# Reading an antibody interface with a DUF503 protein, mutation by mutation

A tryptophan, the largest of the amino acids, sits on a β-strand in the site explored here, a patch of strand, helix and loop on a DUF503 domain-containing protein from Bacillales. The binder is an antibody Fv.

Target: MMASVRCELFIYEAQSLKDKRSVLQSVLRKVRQRCNVSAAETGYQQTWQRAELSLCAVAASKKSAEAELLRALAIIDQAEAAERTLTNWEWA

Starting design: VH: QVQLLESGAELARPGASVKLSCKASGYTITSGIMQWVRQRPGQGLEWIGAIYPSNGDTRYSQKFKGKATLTADTSSSTASMQLSSLASEDSAVYYCARLRHIDSYWGQGTSVTVSS VL: DIQMTQSPSSLSASLGGKVTITCKANQDVHSLLAWYQHKPGKGPRLLIYYASILASGISSRFSGSGSGRDYSFSISNLEPEDAATYYCLQTDSDTRTFGGGTKLEIK

Modelled complex:
């Protein structure tokens, strides 16, 4: 079973693409280290205060794939410098 | 500290409009999403809608489309909700709120009373 | 809009007891569901997010569970300050939806 989620992040005080990259790299590193997911920035690459992150999980069941994505979202939502604003779920 | 200060109580006649305001302090309102919730007497909480002050995008509960209009003025750090075509069932306490997934901050509530 | 059906609408329980409240969604909300406590004269307070995770500073007497469309919330070892109205809130959609609420009285 494959599942994906696309989410938009708002980076509160980014004043450059470098500021945004620093926030995203920290978040993505934690997600990749703690979760069995593939994750990447997939949108708003030229915008200082917005990012789209795409995450994908593969598991034996829909419930297990969803649980892994929720663990990843929990890590994202604990970031002090950003807020997750939109979330779109997809199943393959 | 995040604080949301709402405007004062409103008394209106049926068919009128009112505009409620919510001034944010302790953060820049473009750094978050402002949401609006109401509670009618003896009833539960109802989610009305949300505004993204950074770009002006809005989302509305289906029930409140055409009833509520959400705006934000980033220079004054103020979000507003206009309620149109007021009826007695619109008498309620209206909250603005910053509802993140892992925490929330609420205004004190604004009472709107609609009477003939 | 996602519909949330919360039960029961009211209940009464004794100190030291346990209560369970349920919410059912009309579609999968992917465990993106919160539980709030609301007392008269105060703003609502977030207790649980992601169906089962305690918010910062919230007693472990509160717990939540569920997945898909079906969610439960429990309070154990009831205390007088637990008298309040409790709401589920789905946070899966941009157009969020509260359950109808459950008024808890402590007798």

All structures and mutation effects here come from computation, not from experiment. Numbering runs sequentially along each chain rather than following an antibody scheme. Antibody residues are always marked heavy or light, and unmarked residues are the target's.

At the start, heavy R100 hydrogen-bonds to Y12 and the backbone of A82, while heavy H101 and heavy I102 rest against the helix at D77. Light Y50 meets the same helix, and light H30 and light D92 touch the tryptophan, W89.

## Step 1: heavy Y52->R + heavy R100->Q

Predicted binding under this pair is severely impaired. Heavy Y52 normally lies against T85, and heavy R100 links Y12 to A82. The variant cannot be placed reliably on the target, so there are no new contacts to show which mutation does the damage.

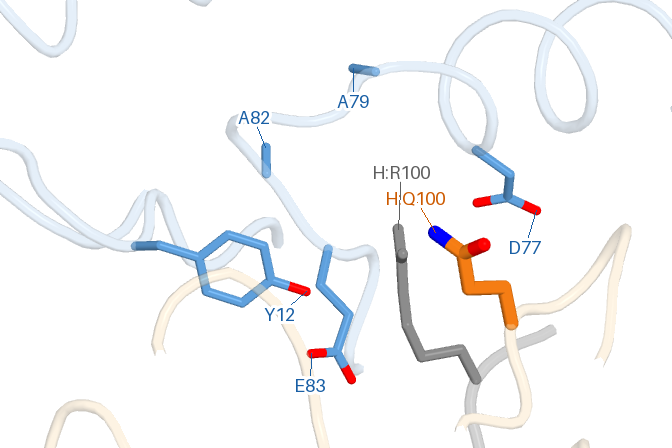
Heavy R100->Q near Y12, A82 and E83, with the old side chain in gray, the new one in orange and target residues in blue. Throughout, dashed lines are the polar contacts of just the one model drawn; the description keeps to bonds found in a majority of the models.

## Step 2: light H30->R + light D92->Y

The predicted outcome is essentially no change in affinity. Both positions give up W89: light R30 only grazes T87 and N88, and light Y92 brushes L86. Elsewhere, light Y50 gains packing against R84 and heavy S31 loses it against Y12. The original W89 contacts seem dispensable, but the starting design stays.

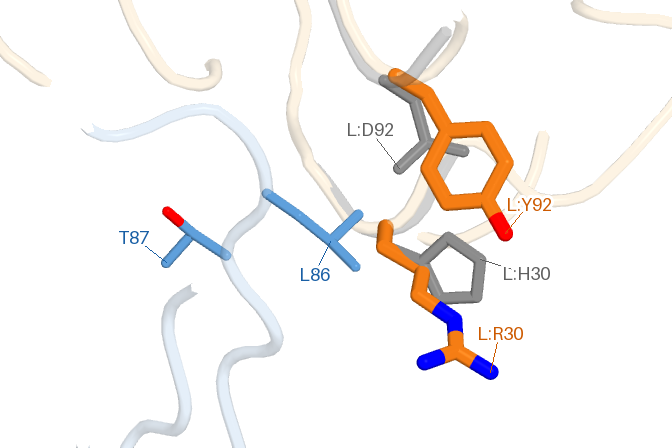
Light H30->R + light D92->Y near L86 and T87, with the old binder superimposed on the new pose.

## Step 3: heavy R98->G + heavy R100->K

Binding-wise, this variant is predicted to be greatly impaired, and no dependable pose emerges. Heavy R98 hardly reaches Y12, though glycine there could loosen CDR-H3. Lysine keeps the charge of heavy R100 but lacks its broad, hydrogen-bonding guanidinium group. Either could explain the loss.

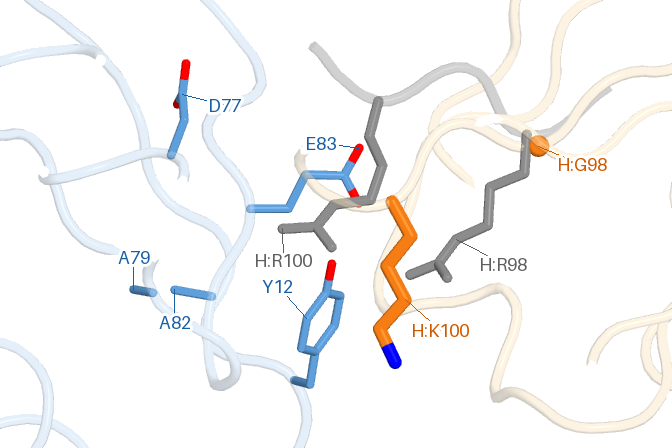
Heavy R98->G + heavy R100->K, superimposed on the earlier design's pose near Y12, A82 and E83.

## Step 4: light H30->Y

The computed call is no real difference. Histidine lies against W89, and the larger tyrosine ring reaches W91 as well. That extra aromatic contact brings no clear benefit, so histidine stays.

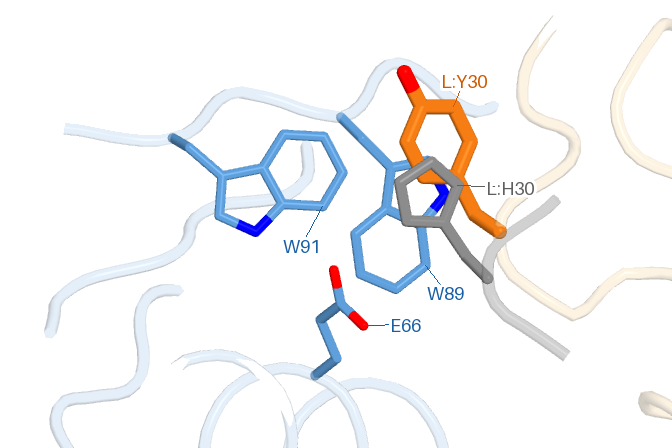
Light H30->Y beside E66, W89 and W91.

## Step 5: heavy I102->R + light Y50->D

With these mutations, the modelled interaction is undermined. Heavy I102 normally covers D77 and Q78, while light Y50 touches A74 and hydrogen-bonds to D77 and R84. The new charges look complementary to D77 and R84, yet the variant finds no trustworthy placement. Lost packing or the cost of burying charge may be responsible.

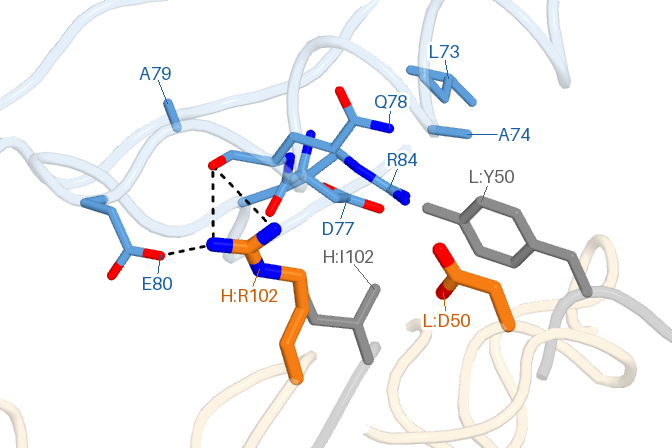
Heavy I102->R + light Y50->D near A74, D77, Q78 and R84.

## Step 6: heavy S31->A

Predicted binding under this mutation is preserved. Alanine keeps the contact with Y12 and also touches E13, suggesting that the serine hydroxyl adds little at this stage. The start remains the best design so far.

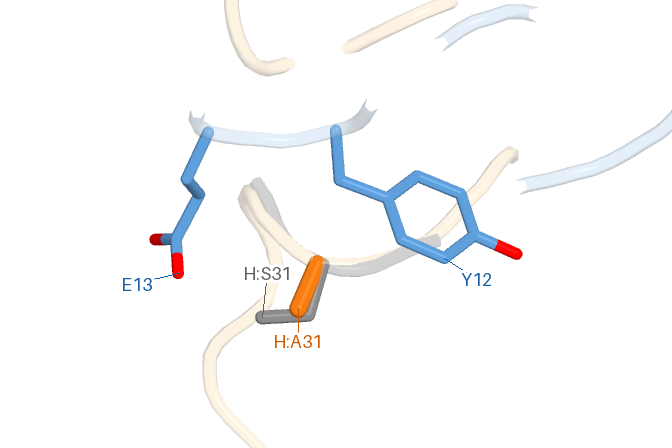
Heavy S31->A beside Y12 and E13, with the old binder superimposed on the new pose.

## Step 7: light Y50->Q + light D92->L

The predicted outcome is a large gain of affinity. Light Q50 leaves the tyrosine's partners, A74, D77 and R84, to lie against L70 and hydrogen-bond to its backbone. Light L92 trades the hydrogen bond to W89 for packing against T87, and light H30 gains a hydrogen bond to E66.

The slimmer glutamine may fit the helix better, and leucine may spare the cost of burying a charge against the strand. Their shares cannot be separated, and both are carried forward.

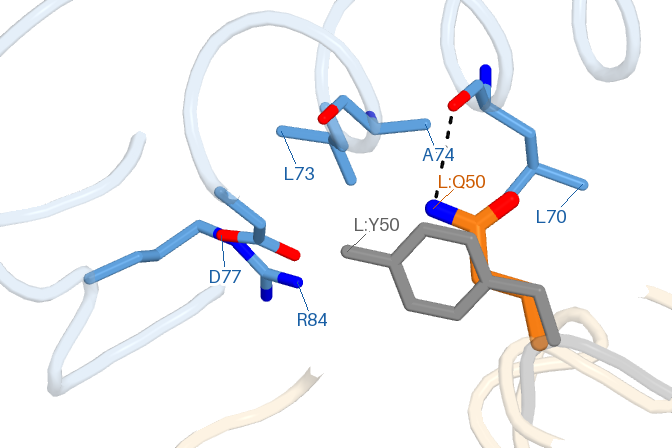
Light Y50->Q among L70, A74, D77 and R84.

## Step 8: heavy S31->I + heavy Y52->S

In predicted binding, this variant is about unchanged. In the best design so far, heavy S31 touches Y12 and hydrogen-bonds to E13, and heavy Y52 rests on F10 and T85. Neither replacement holds a lasting contact, although a new hydrogen bond from heavy R98 to Y12 may compensate. The pair is not kept.

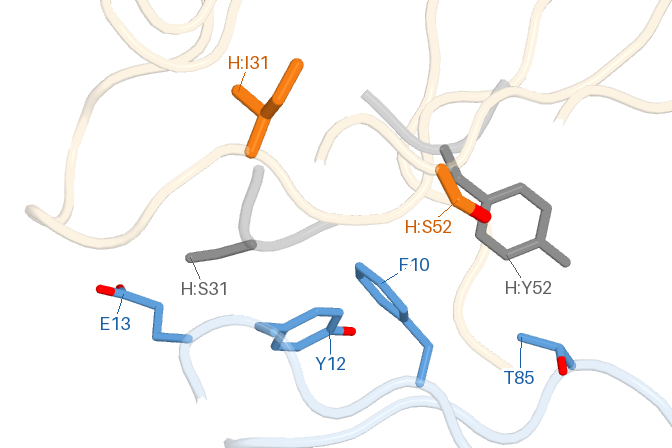
Heavy S31->I + heavy Y52->S near F10, Y12, E13 and T85.

## Step 9: heavy T28->S + heavy D57->E

The computed call is better. Heavy S28 hydrogen-bonds to E13, which threonine only grazes. Heavy D57 has no stable partner, whereas glutamate, one methylene longer, reaches R50 to form a salt bridge.

Heavy T30 also settles against E13 and heavy S54 hydrogen-bonds to the Y12 backbone, though heavy R59 now sits near the like-charged R50. Added reach is a plausible explanation, but neither mutation is tested alone. Both join the best design so far.

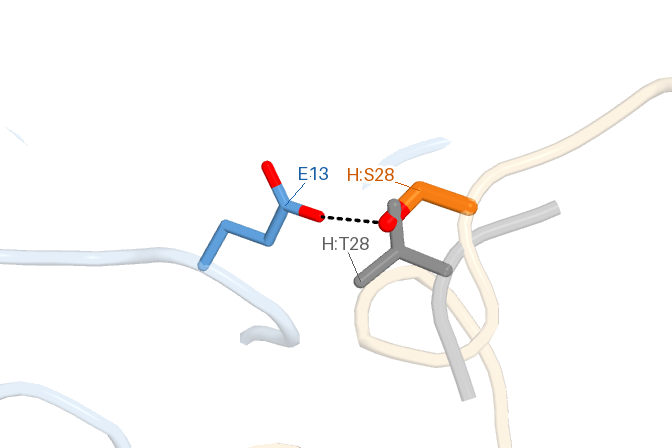
Heavy T28->S beside E13.

## Step 10: heavy R100->E

Due to this mutation, the modelled interaction is badly undermined. By now the arginine hydrogen-bonds to Y12 and to the backbones of D77, A79 and A82. Glutamate merely brushes Y12 and E83, and heavy T30 slips off E13. A carboxylate cannot donate hydrogen bonds to backbone carbonyls, and its charge probably suits this acidic neighbourhood poorly.

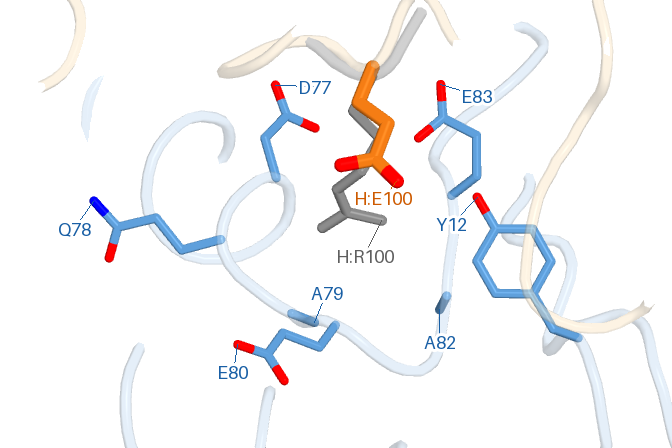
Heavy R100->E among Y12, D77, A79, A82 and E83.

## Step 11: heavy S28->F + heavy Y52->F

Predicted binding under this pair is impaired. Heavy F28 replaces the hydrogen bond to E13 with simple packing, and heavy F52 keeps T85 but loses F10. Farther away, light H30 gains W91 while heavy R100 loses its bond to the A82 backbone. A nonpolar ring is a poor partner for a carboxylate, but the pair alone cannot assign blame.

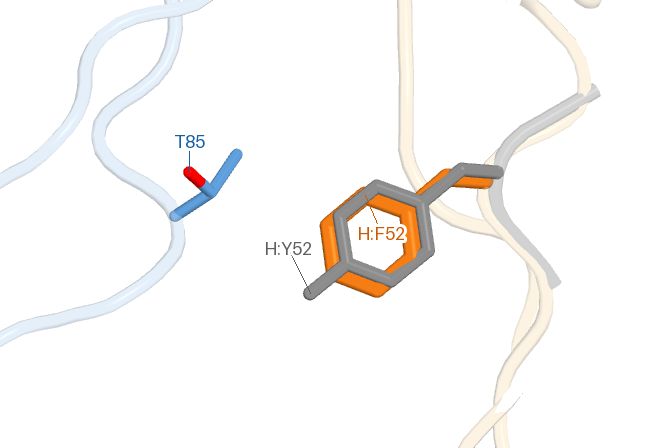
Heavy Y52->F beside T85, with the old binder superimposed on the new pose.

## Step 12: heavy Y52->F

The predicted outcome is no appreciable change in affinity. Phenylalanine covers F10 and T85 just as tyrosine does, so the hydroxyl appears unnecessary. This points to heavy S28->F, or the combination, as the trouble in step 11. Tyrosine stays.

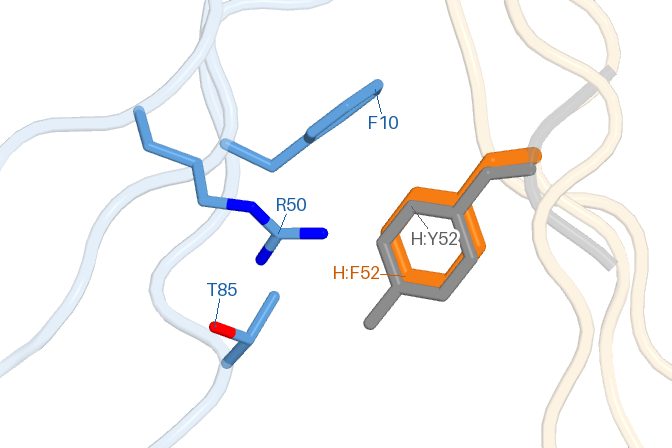
Heavy Y52->F near F10, R50 and T85.

## Step 13: heavy G32->S + light Q50->Y

Binding-wise, this variant is expected to be impaired. Heavy position 32 scarcely meets Y12 with either residue. The restored tyrosine abandons L70, touches A74 and hydrogen-bonds to D77 and the L73 backbone. Losing glutamine's hold on L70 would fit step 7, although replacing a glycine could also strain CDR-H1.

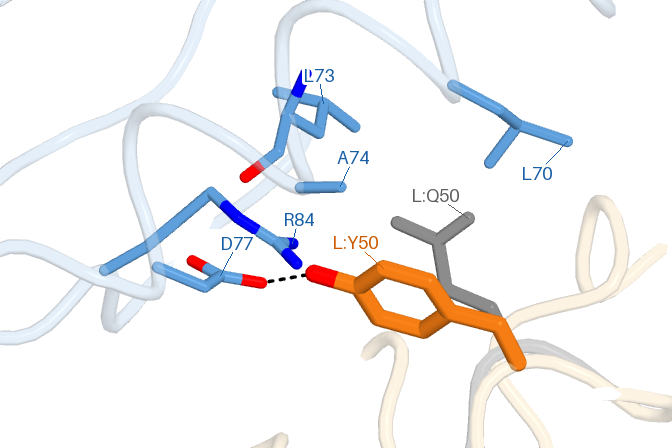
Light Q50->Y among L70, L73, A74 and D77.

## Step 14: heavy N55->V + light S31->L

The computed call is worse. Valine lies against F10 as asparagine does, light L31 turns a glancing contact with L70 into proper packing, and heavy I33 gains F10. The contacts do not explain the loss.

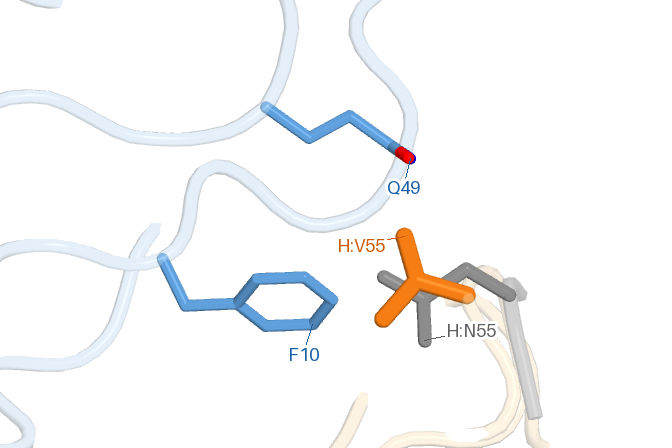
Heavy N55->V near F10 and Q49.

## Step 15: light L32->D

Due to this mutation, the modelled interaction is reinforced. Leucine, by now resting on T87, gives way to an aspartate that forms a salt bridge with R84. Packing shifts too: heavy S31 gains E13, heavy I33 gains F10 and heavy R100 gains E83, while heavy T30 loses packing with E13 and light D94 with L86.

This mutation stands alone, so the gain is its own, probably from giving R84 an opposite charge. It is carried forward.

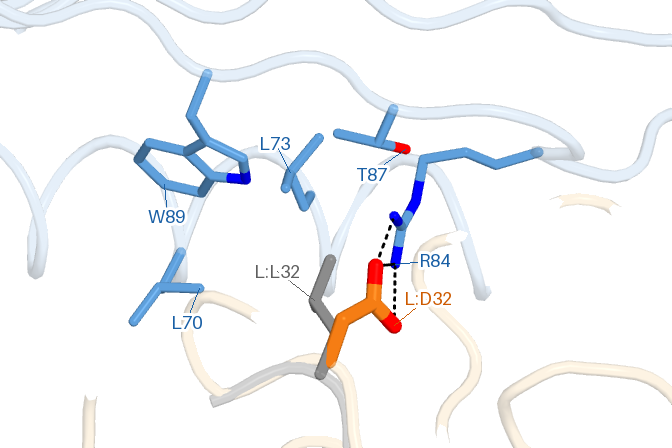
Light L32->D near L70, R84 and T87.

## Step 16: heavy G32->S + heavy R100->Q

Predicted binding under this pair is impaired. Heavy position 32 stays at the fringe of F10 and Y12. Heavy Q100 keeps the hydrogen bond to Y12 and packing against E83, but loses the E83 salt bridge and the backbone bonds to D77, A79 and A82.

Light R96 also loses its salt bridge with E83, and light D28 approaches the like-charged E66, while heavy S31 gains Y12. Losing arginine is the likelier cause, though the serine may contribute.

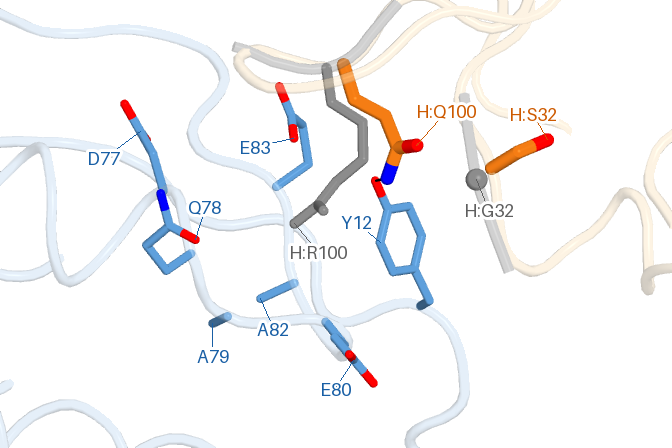
Heavy G32->S + heavy R100->Q near Y12, D77, A79, A82 and E83.

## Step 17: heavy E57->D + light Q50->Y

The predicted outcome is a large loss of affinity. The shorter heavy D57 no longer reaches R50, and light Y50 again leaves L70 for A74 and D77. Heavy R100 loses its packing and salt bridge with E83, heavy H101 loses its backbone hydrogen bond to E83, and light D28 nears E66. Together, the reversions appear to disturb much more than their immediate neighbours.

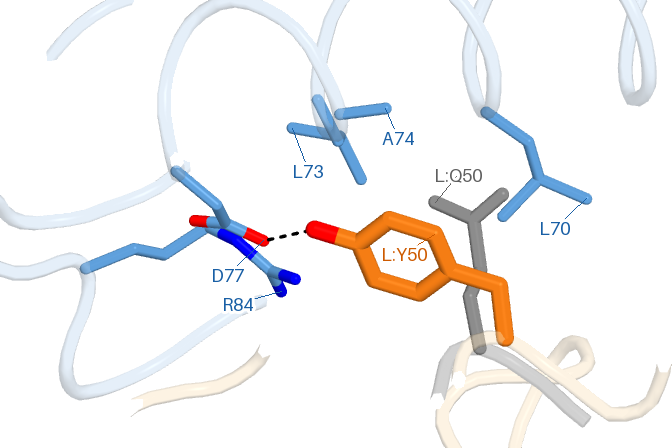
Light Q50->Y near L70, A74, D77 and R84.

## What this target wants from a binder

The best design overall comes from step 15 and is predicted to bind far better than the start. It carries heavy T28->S + heavy D57->E + light L32->D + light Y50->Q + light D92->L.

Final design: VH: QVQLLESGAELARPGASVKLSCKASGYSITSGIMQWVRQRPGQGLEWIGAIYPSNGETRYSQKFKGKATLTADTSSSTASMQLSSLASEDSAVYYCARLRHIDSYWGQGTSVTVSS VL: DIQMTQSPSSLSASLGGKVTITCKANQDVHSDLAWYQHKPGKGPRLLIYQASILASGISSRFSGSGSGRDYSFSISNLEPEDAATYYCLQTLSDTRTFGGGTKLEIK

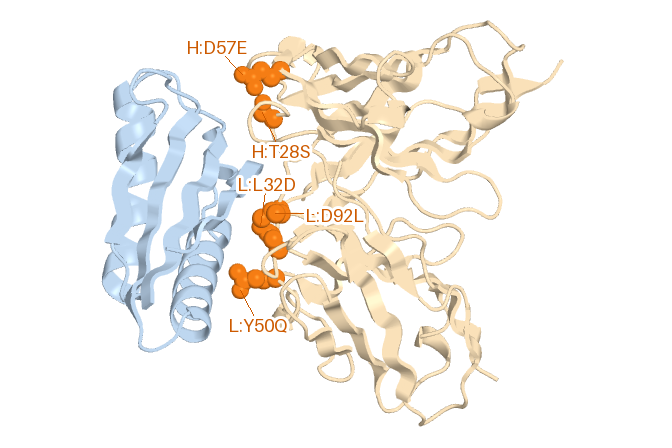
The final complex, with the target in pale blue, the binder in pale orange and side chains that differ from the start as orange spheres.

Above all, the predictions favor arginine at heavy position 100, where it engages Y12, E83 and the backbone around the end of the helix. Every variant that replaces it fares worse, although only glutamate is tested alone. Beside it, heavy H101 and heavy I102 cover D77, Q78 and R84.

Around that core, they favor opposite charges within reach: light D32 for R84, light R96 for E83 and probably heavy E57 for R50. They also favor the combination of a polar light Q50 at L70 and a nonpolar light L92 at T87, with small hydroxyl-bearing residues in CDR-H1 facing E13. Heavy position 52 and light position 30 are more tolerant.

The changes to avoid are an acid at heavy position 100 and, on the evidence of paired mutations, a return to tyrosine at light position 50, a bulky ring at heavy position 28, or the charged pair of heavy R102 and light D50. Extra hydrophobic contact does not reliably improve predicted binding, and well-placed polar partners look the better bet.